# Side-chain substitutions in a nanobody designed against an acyl-CoA thioesterase

The target was an acyl-CoA thioesterase from Bacteroidota.

Target sequence: MNYDTFTLNITVNSTHIDDMQHVNNVVYLQWVQEVALAHWNTVNEDIRKKYNWVALRHEIDYKSQGFVGDELIAQTWVHSFEGVKSIRMVQIIRTTDNKLLAEARSTWCLLNAANNRPTKVPDEIRNSIHAEV

Starting nanobody, numbered sequentially along the chain: QVQLQESGGGLVQAGGSLRLSCAAAGRTSGIYTMGWFRQAPGKEREFVGTMVLSNGSTYYADSVKGRFIISRDNAKNTVYLQMNSLKPEDTAVYYCAASYVDRERGEPVYYWGQGTQVTVSS

Modelled complex:
């Protein structure tokens, strides 16, 4: 199944920068989580309220440095749903030169919101994020 | 997989205007930006401007800000470069570029058009 790509724009400012004048590596993880949440928030509220996601693992590769004033996109999609889990990809790309700054592969576990137990990813979630025609 | 076709280049006097077009065909669903680069003789290809297709945001090189404007048609498979107040230093081959993510390989790539010549005379 081919799932939607979701995109969030990011303008790098001084709050993102470390003492070395580059985007702090922890900020990339913040953006990975923000774009994932923003994508989830596009799902119908009646569906969303029944579930929570918890991160089990983030694997992040830092490819190139980002700087104040850079215009970036965070692009994300679900690679696969596997039982109670989803595998999500994120790429953070500078728009002016197409440079990949960071790439992440995240493992999320779906919980039933009522009892906080892992639950199999249902079709209503799968169908909410399928690829555009 | 993606084909880009530029048009609209030509000869124009300094101070004049031109509008370039770039049409995308093929497997266009993975394109996330469309924009323009240019290359003058003996120089490296340089960024001119780009549009993020999901929301229409545009970004420009400092050398063209305020003079060049990127727009698109309603079908979103064609982008335009309106070039105003042209100067002789704008003379170059202009290339349409589409940024594409290949989910299998995980790396962004550019697809390029063949280029169209813009010549600005004084």
């Amino acid at each position: 199944m081919n799932y939607d790509t979701f995109t969030l724009n990011i303008t790098v400012n001084s709050t993102h920068i470390d003492d070395m004048q580059h985007v702090n590596n922890v900020v990339y993880l913040q953006w990975v989580q923000e774009v994932a949440l923003a994508h989830w928030n596009t799902v119908n509220e009646d569906i969303r309220k029944k579930y929570n996601w918890v991160a089990l693992r983030h694997e992040i590769d830092y490819k190139s440095q980002g700087f104040v004033g850079d215009e970036l996109i965070a692009q994300t999609w679900v690679h696969s749903f596997e039982g109670v889990k989803s595998i999500r990809m994120v790429q953070i790309i500078r728009t002016t030169d197409n440079k990949l700054l960071a790439e992440a592969r995240s493992t999320w576990c779906l919980l039933n919101a009522a009892n906080n137990r892992p639950t199999k990813v249902p079709d209503e979630i799968r169908n909410s994020i399928h690829a555009e025609v | 997989q993606v084909q880009l076709q530029e048009s609209g280049g030509g000869l124009v006097q300094a101070g004049g205007s031109l509008r370039l077009s770039c049409a995308a065909a093929g497997r266009t669903s993975g394109i996330y930006t469309m924009g323009w680069f240019r290359q003058a003789p003996g120089k490296e290809r340089e960024f001119v401007g780009t549009m993020v297709l999901s929301n229409g945001s545009t970004y420009y090189a400092d050398s063209v800000k305020g003079r060049f404007i990127i727009s698109r048609d309603n079908a979103k498979n064609t982008v335009y470069l309106q070039m105003n107040s042209l100067k002789p230093e704008d003379t170059a081959v202009y290339y349409c570029a589409a940024s594409y993510v290949d989910r299998e390989r995980g790396e962004p790539v550019y697809y390029w058009g063949q280029g169209t010549q813009v010549t600005v005379s004084s």

Every structure and binding effect described here was a computational prediction, and none was measured.

## 1. S54R

According to the model, S54R likely diminished binding greatly relative to the starting design. Ser54, in the binder's CDR2, had only grazed the target's Thr7. The arginine variant could not be placed reliably on the target, and the loss of so faint a contact did not explain why. The starting design remained the current lead.

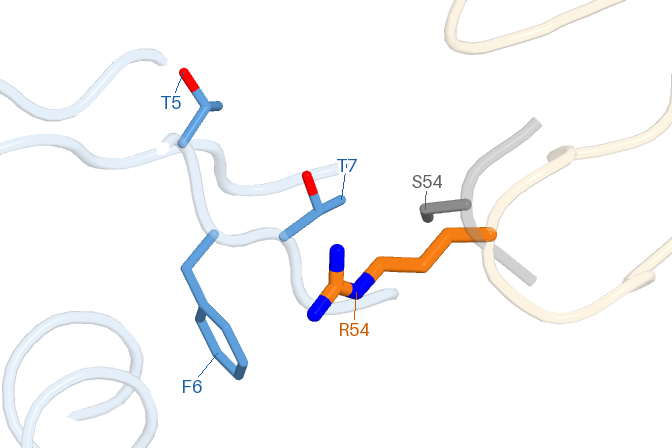
S54R near target Thr5, Phe6 and Thr7, with the old side chain in gray, the new one in orange and target residues in blue. In every panel, a dashed line is a polar contact in that particular model; some don't hold up in repeat predictions, and the text doesn't count them.

## 2. S54R/N55Y/S99G

Consider S54R/N55Y/S99G, which was predicted to bind far worse than the current lead. Besides introducing the arginine, it replaced two hydrogen-bonding side chains: Asn55 in CDR2, which had bonded to target Asn9, and Ser99 in CDR3, which had bonded to target Asn98. No dependable pose emerged, so the effects of the edits could not be separated.

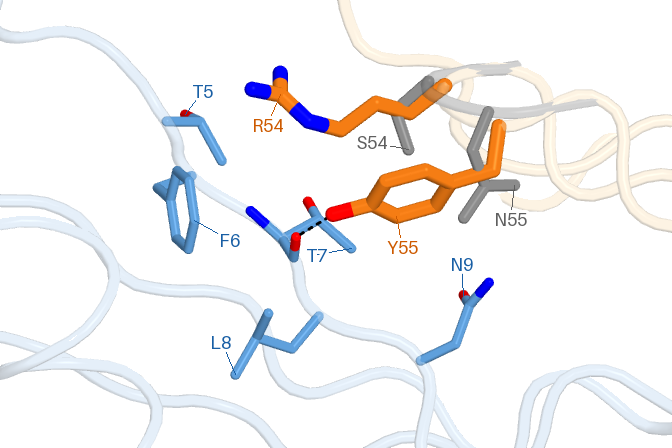
N55Y and S54R beside target residues Thr5 through Asn9.

## 3. N55G/P108L/Y110D

The computed binding of the N55G/P108L/Y110D variant was much weaker than that of the current lead. Binder Asn55 had bonded to target Asn9. In CDR3, Pro108 had rested against target Ile93, Asn98 and Leu100, while Tyr110 had lain against Asp97 and Asn98 and bonded to the latter's backbone. The variant's position was uncertain. Losing proline's rigidity or placing a carboxylate near the target's Asp97 could each have contributed.

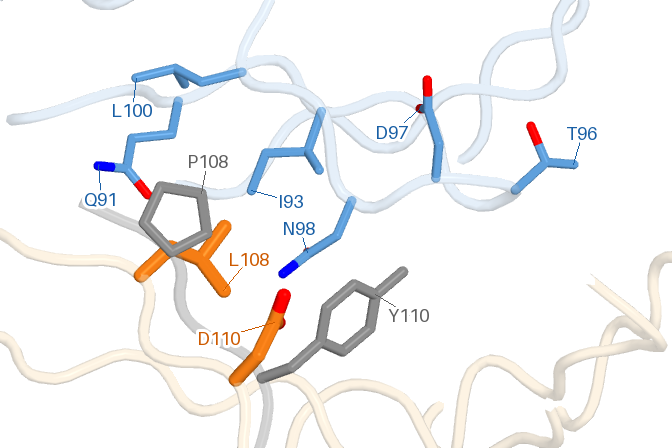
P108L and Y110D, overlaid on the earlier design's pose, near target Ile93, Asp97, Asn98 and Leu100.

## 4. S54R/S99G/V101T

The S54R/S99G/V101T variant was predicted to bind far more strongly, and it became the current lead. Where serine had only brushed target Thr7, Arg54 formed a salt bridge with Asp4, hydrogen-bonded to the Thr5 backbone and lay along Phe6 and Thr7. In CDR3, Gly99 gave up the serine's bond to target Asn98, and Thr101, like valine before it, made only light contact with target Gln75 and Gln91.

Arginine suited the acidic Asp4 chemically, yet it had fared badly alone. The gain therefore appeared to depend on one or both CDR3 edits, although their contacts did not show how.

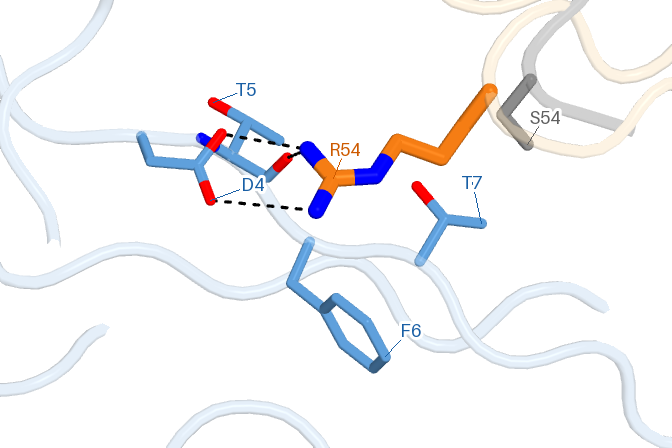
S54R beside target Asp4, Thr5, Phe6 and Thr7.

## 5. T50S/R54E/R103W

T50S/R54E/R103W was classed as strongly affinity-reducing in the prediction. Thr50 in CDR2 had packed against target Thr95, and Arg54 had paired with target Asp4. Arg103 in CDR3 had hydrogen-bonded to Asn2, Thr5 and the Tyr3 backbone in the target's N-terminal loop while leaning on Trp77. The model found no convincing arrangement for the variant. Glutamate might have been repelled by Asp4, and tryptophan lacked arginine's multiple hydrogen-bond donors, but neither effect was isolated.

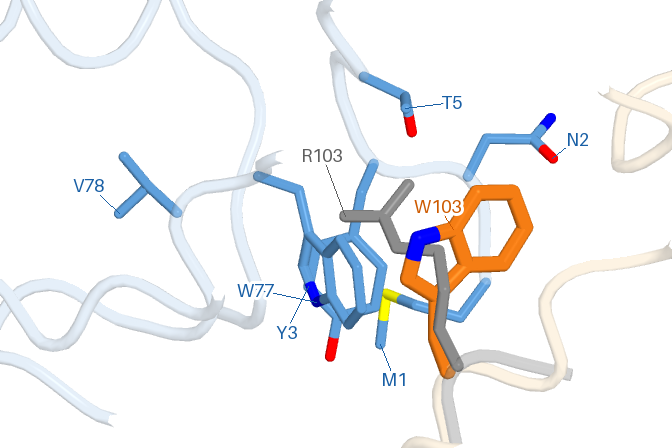
R103W near target Asn2, Tyr3, Thr5 and Trp77.

## 6. N55Y

With N55Y, the binder was expected to bind less tightly than the current lead. Asn55 had hydrogen-bonded to target Asn9, whereas tyrosine packed against Thr7 and bonded to its backbone. Binder Tyr59 also lost its contact with target Thr95. The new interactions apparently did not compensate, suggesting that a short amide suited this strand better than a bulky ring.

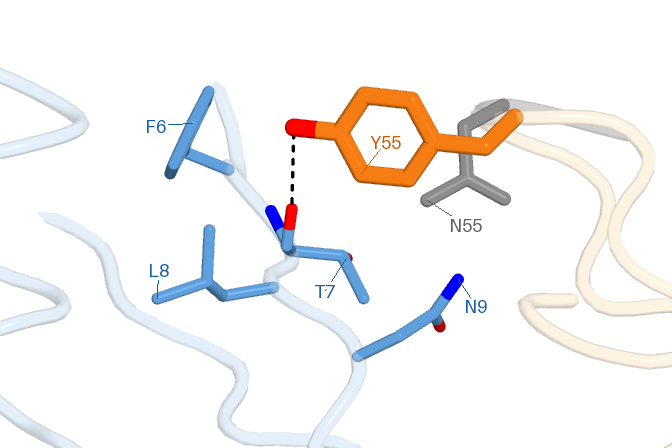
N55Y beside target Phe6, Thr7, Leu8 and Asn9.

## 7. Y100H

The model indicated that Y100H likely diminished binding, and the edit was not retained. Neither tyrosine nor histidine at this CDR3 position touched the target consistently, so contacts offered no explanation. An indirect effect on the loop's shape was possible.

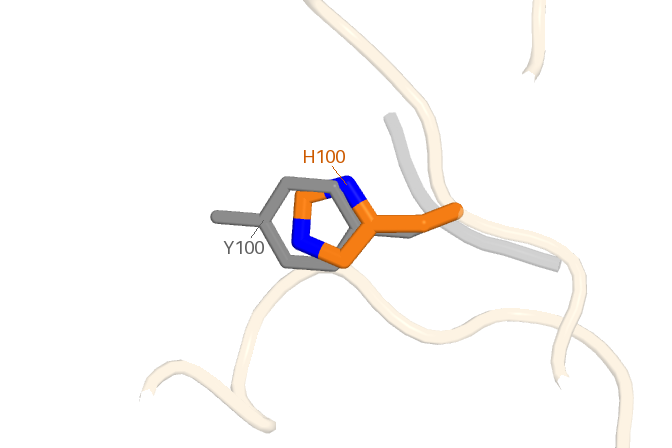
Y100H, with no target residue close enough to be drawn.

## 8. R54G/T101V/E107M

Next came R54G/T101V/E107M, which worsened predicted binding considerably. Gly54 kept none of the arginine's interactions with target Asp4 through Thr7. Val101 skimmed target Trp77 and Ile93 as well as the glutamines that threonine had touched. Met107 in CDR3 lightly met target Gln91 and Leu100, where glutamate had made no lasting contact. These faint nonpolar contacts seemed a poor exchange for the polar groups removed, though no single edit could be blamed.

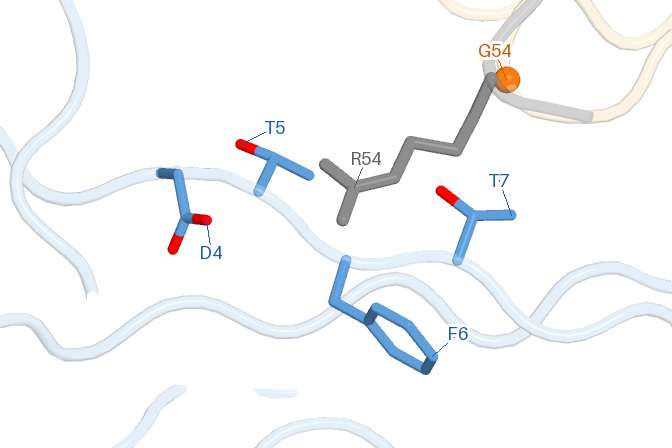
R54G beside target Asp4, Thr5, Phe6 and Thr7.

## 9. T101N/G106L

For the T101N/G106L variant, modelled binding was far weaker than that of the current lead. Binder Thr101 had sat loosely by target Gln75 and Gln91, and the backbone of Gly106 in CDR3 had hydrogen-bonded to Gln91. The variant had no trustworthy pose. Glycine permits close approaches and backbone angles that leucine disfavors, which offered one explanation, but the asparagine could also have been responsible.

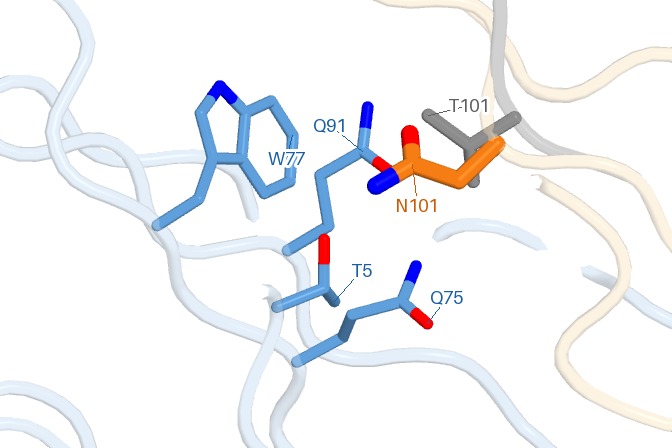
T101N, overlaid on the earlier design's pose, near target Thr5, Gln75, Trp77 and Gln91.

## 10. N55A

The N55A variant was predicted to bind less strongly than the current lead. Alanine could not reproduce the hydrogen bond to target Asn9 and only grazed that residue. Since both a smaller and a larger side chain had now lost the bond and done worse, the pairing of the asparagine amides appeared to matter.

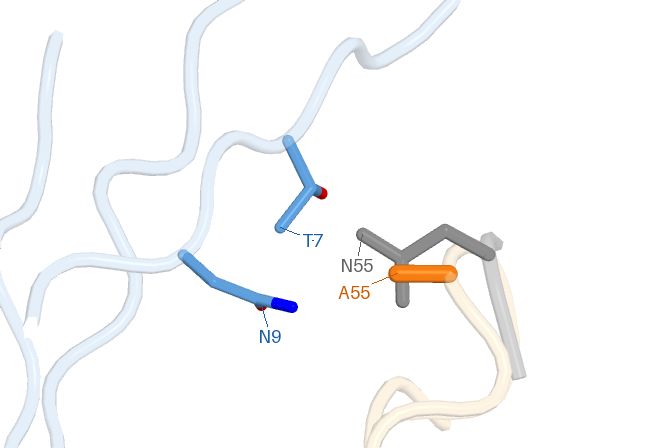
N55A near target Thr7 and Asn9.

## 11. R103A/P108S

The prediction classified R103A/P108S as sharply affinity-reducing. Alanine removed the side chain that had bonded to the target's N-terminal loop and rested on Trp77. Serine replaced the proline ring that had covered target Ile93 and Leu100 with a small polar group. No reliable complex was obtained, consistent with CDR3 depending on at least one of these anchors.

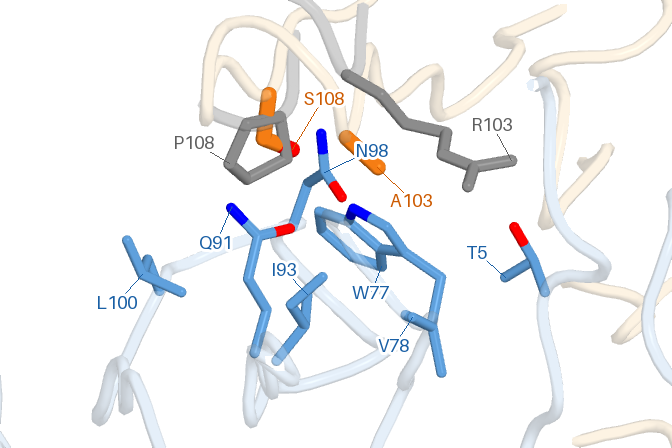
R103A and P108S, overlaid on the earlier design's pose, near target Thr5, Trp77, Ile93 and Leu100.

## 12. Y32F/R54A

With Y32F/R54A, the binder was expected to bind more tightly, and this variant became the current lead. Phe32 in CDR1 kept the tyrosine's packing against target Ile73, Gln75 and Ile93, and it packed against Asn98 instead of hydrogen-bonding to it. Ala54 surrendered the salt bridge to target Asp4 and the arginine's other contacts, retaining only packing against Thr7.

The salt bridge was thus dispensable in this setting. A plain aromatic ring may have suited the target's isoleucines, and alanine preserved a contact that glycine had lacked, but the gain belonged to the pair.

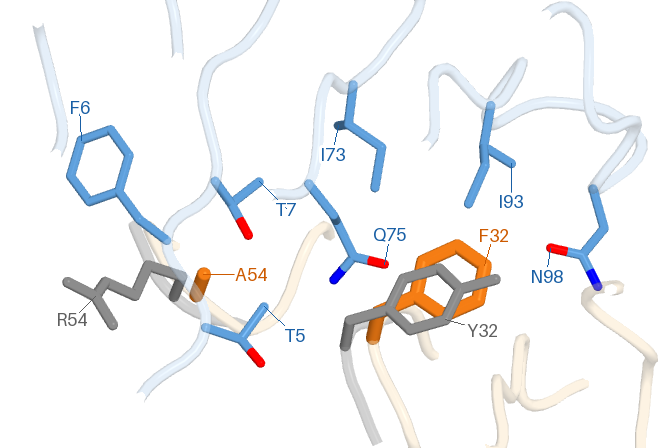
Y32F and R54A among target Thr7, Ile73, Gln75, Ile93 and Asn98.

## 13. Y110S

By the model's account, Y110S likely enhanced binding, and it was carried into the current lead. Tyr110 had packed against target Asp97 and Asn98 and bonded to the Asn98 backbone, whereas serine hydrogen-bonded to Asn98 without that packing. Binder Val109 lost its backbone bond to Asn98, but Thr33 in CDR1 gained a bond to the same residue and packed against target Thr95. Removing the large ring may have allowed the binder to settle differently around this target loop.

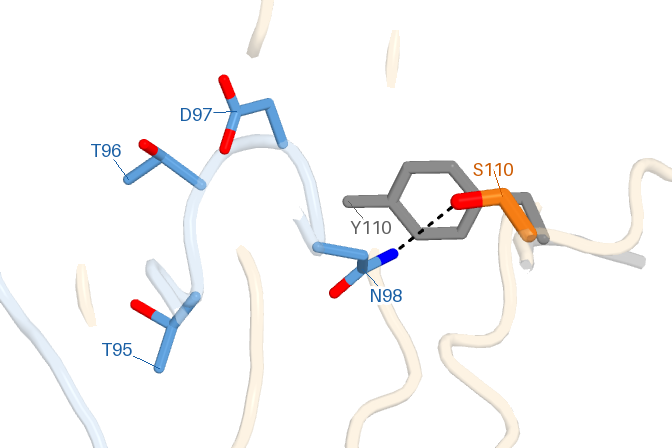
Y110S beside target Thr95, Thr96, Asp97 and Asn98.

## 14. V52Y/R103Y/G106S

Consider also V52Y/R103Y/G106S, for which computed binding fell far below that of the current lead. Val52 in CDR2 had packed against target Ile73, Arg103 had engaged the target's N-terminal loop and Trp77, and the Gly106 backbone had bonded to target Gln91. The variant could not be positioned with confidence. Crowding at positions 52 or 106 and loss of the arginine's hydrogen bonds were all plausible causes.

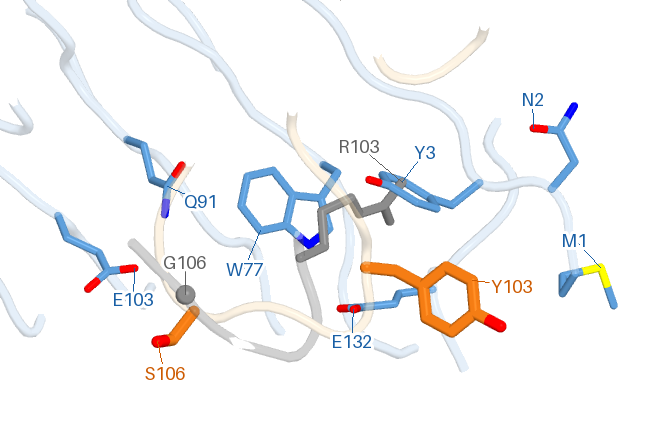
R103Y and G106S near target Asn2, Tyr3, Trp77 and Gln91.

## 15. T50N

The predicted binding of the T50N variant was weaker than that of the current lead. Asparagine traded the threonine's packing against target Thr95 for a hydrogen bond to its backbone, and binder Tyr59 again lost contact with Thr95. Close packing there appeared to be worth more than the added polar bond.

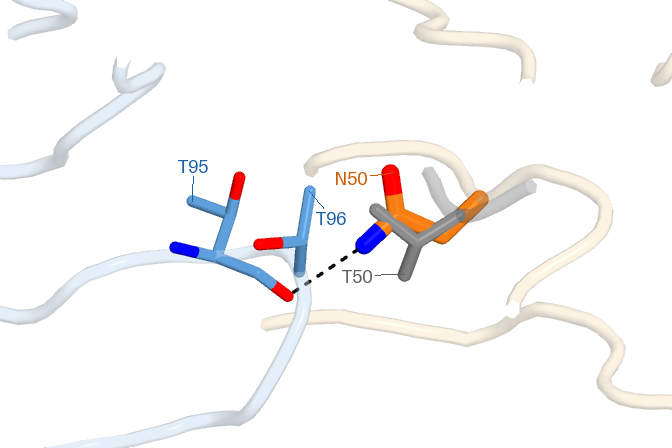
T50N beside target Thr95 and Thr96.

## The resulting design and the target's preferences

The best design was the lead established by variant 13, carrying Y32F/S54A/S99G/V101T/Y110S relative to the start. It was predicted to bind far better than the starting nanobody, with a confidently modelled interface.

Final sequence: QVQLQESGGGLVQAGGSLRLSCAAAGRTSGIFTMGWFRQAPGKEREFVGTMVLANGSTYYADSVKGRFIISRDNAKNTVYLQMNSLKPEDTAVYYCAAGYTDRERGEPVSYWGQGTQVTVSS

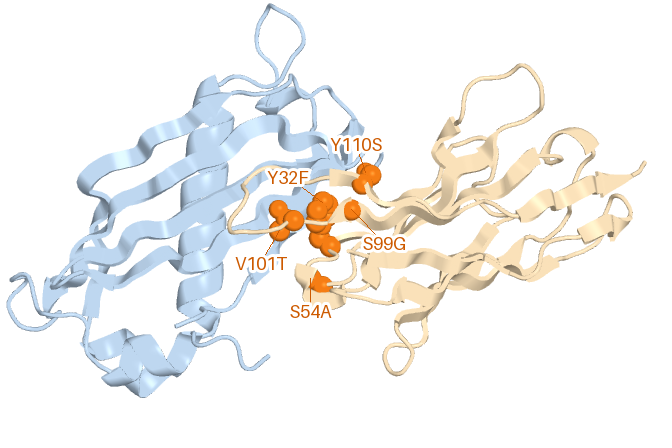
The final complex, with the target in pale blue, the binder in pale orange and side chains differing from the start as orange spheres.

The predictions favored nonpolar packing on the target's strands, with binder Phe32 over Ile73, Gln75 and Ile93, Val52 against Ile73, and Pro108 against Ile93 and Leu100. Binder Thr33, Thr50 and Tyr59 packed against target Thr95, and framework Phe47 against Thr96.

Around this packing, the favored design used mostly compact polar groups. Binder Asn55, Ser57 and Tyr59 bonded to target Asn9, Thr33 and Ser110 to Asn98, and Thr101 and the Gly106 backbone to Gln91. Among the binder's charged residues, Arg103 held the target's N-terminal loop, and Glu107 formed a salt bridge with target Lys63 in the final model. Alanine sufficed at binder position 54, where the effect of arginine depended on the accompanying edits.

The predictions argued against exchanging the binder's Asn55 for tyrosine or alanine, Thr50 for asparagine, or Tyr100 for histidine. Every variant that replaced Arg103, Gly106 or Pro108 also fared far worse, although those residues were only changed in combination with others. Overall, the predictions favored keeping these CDR3 anchors and avoiding new hydrogen bonds that came at the cost of packing against target Thr95.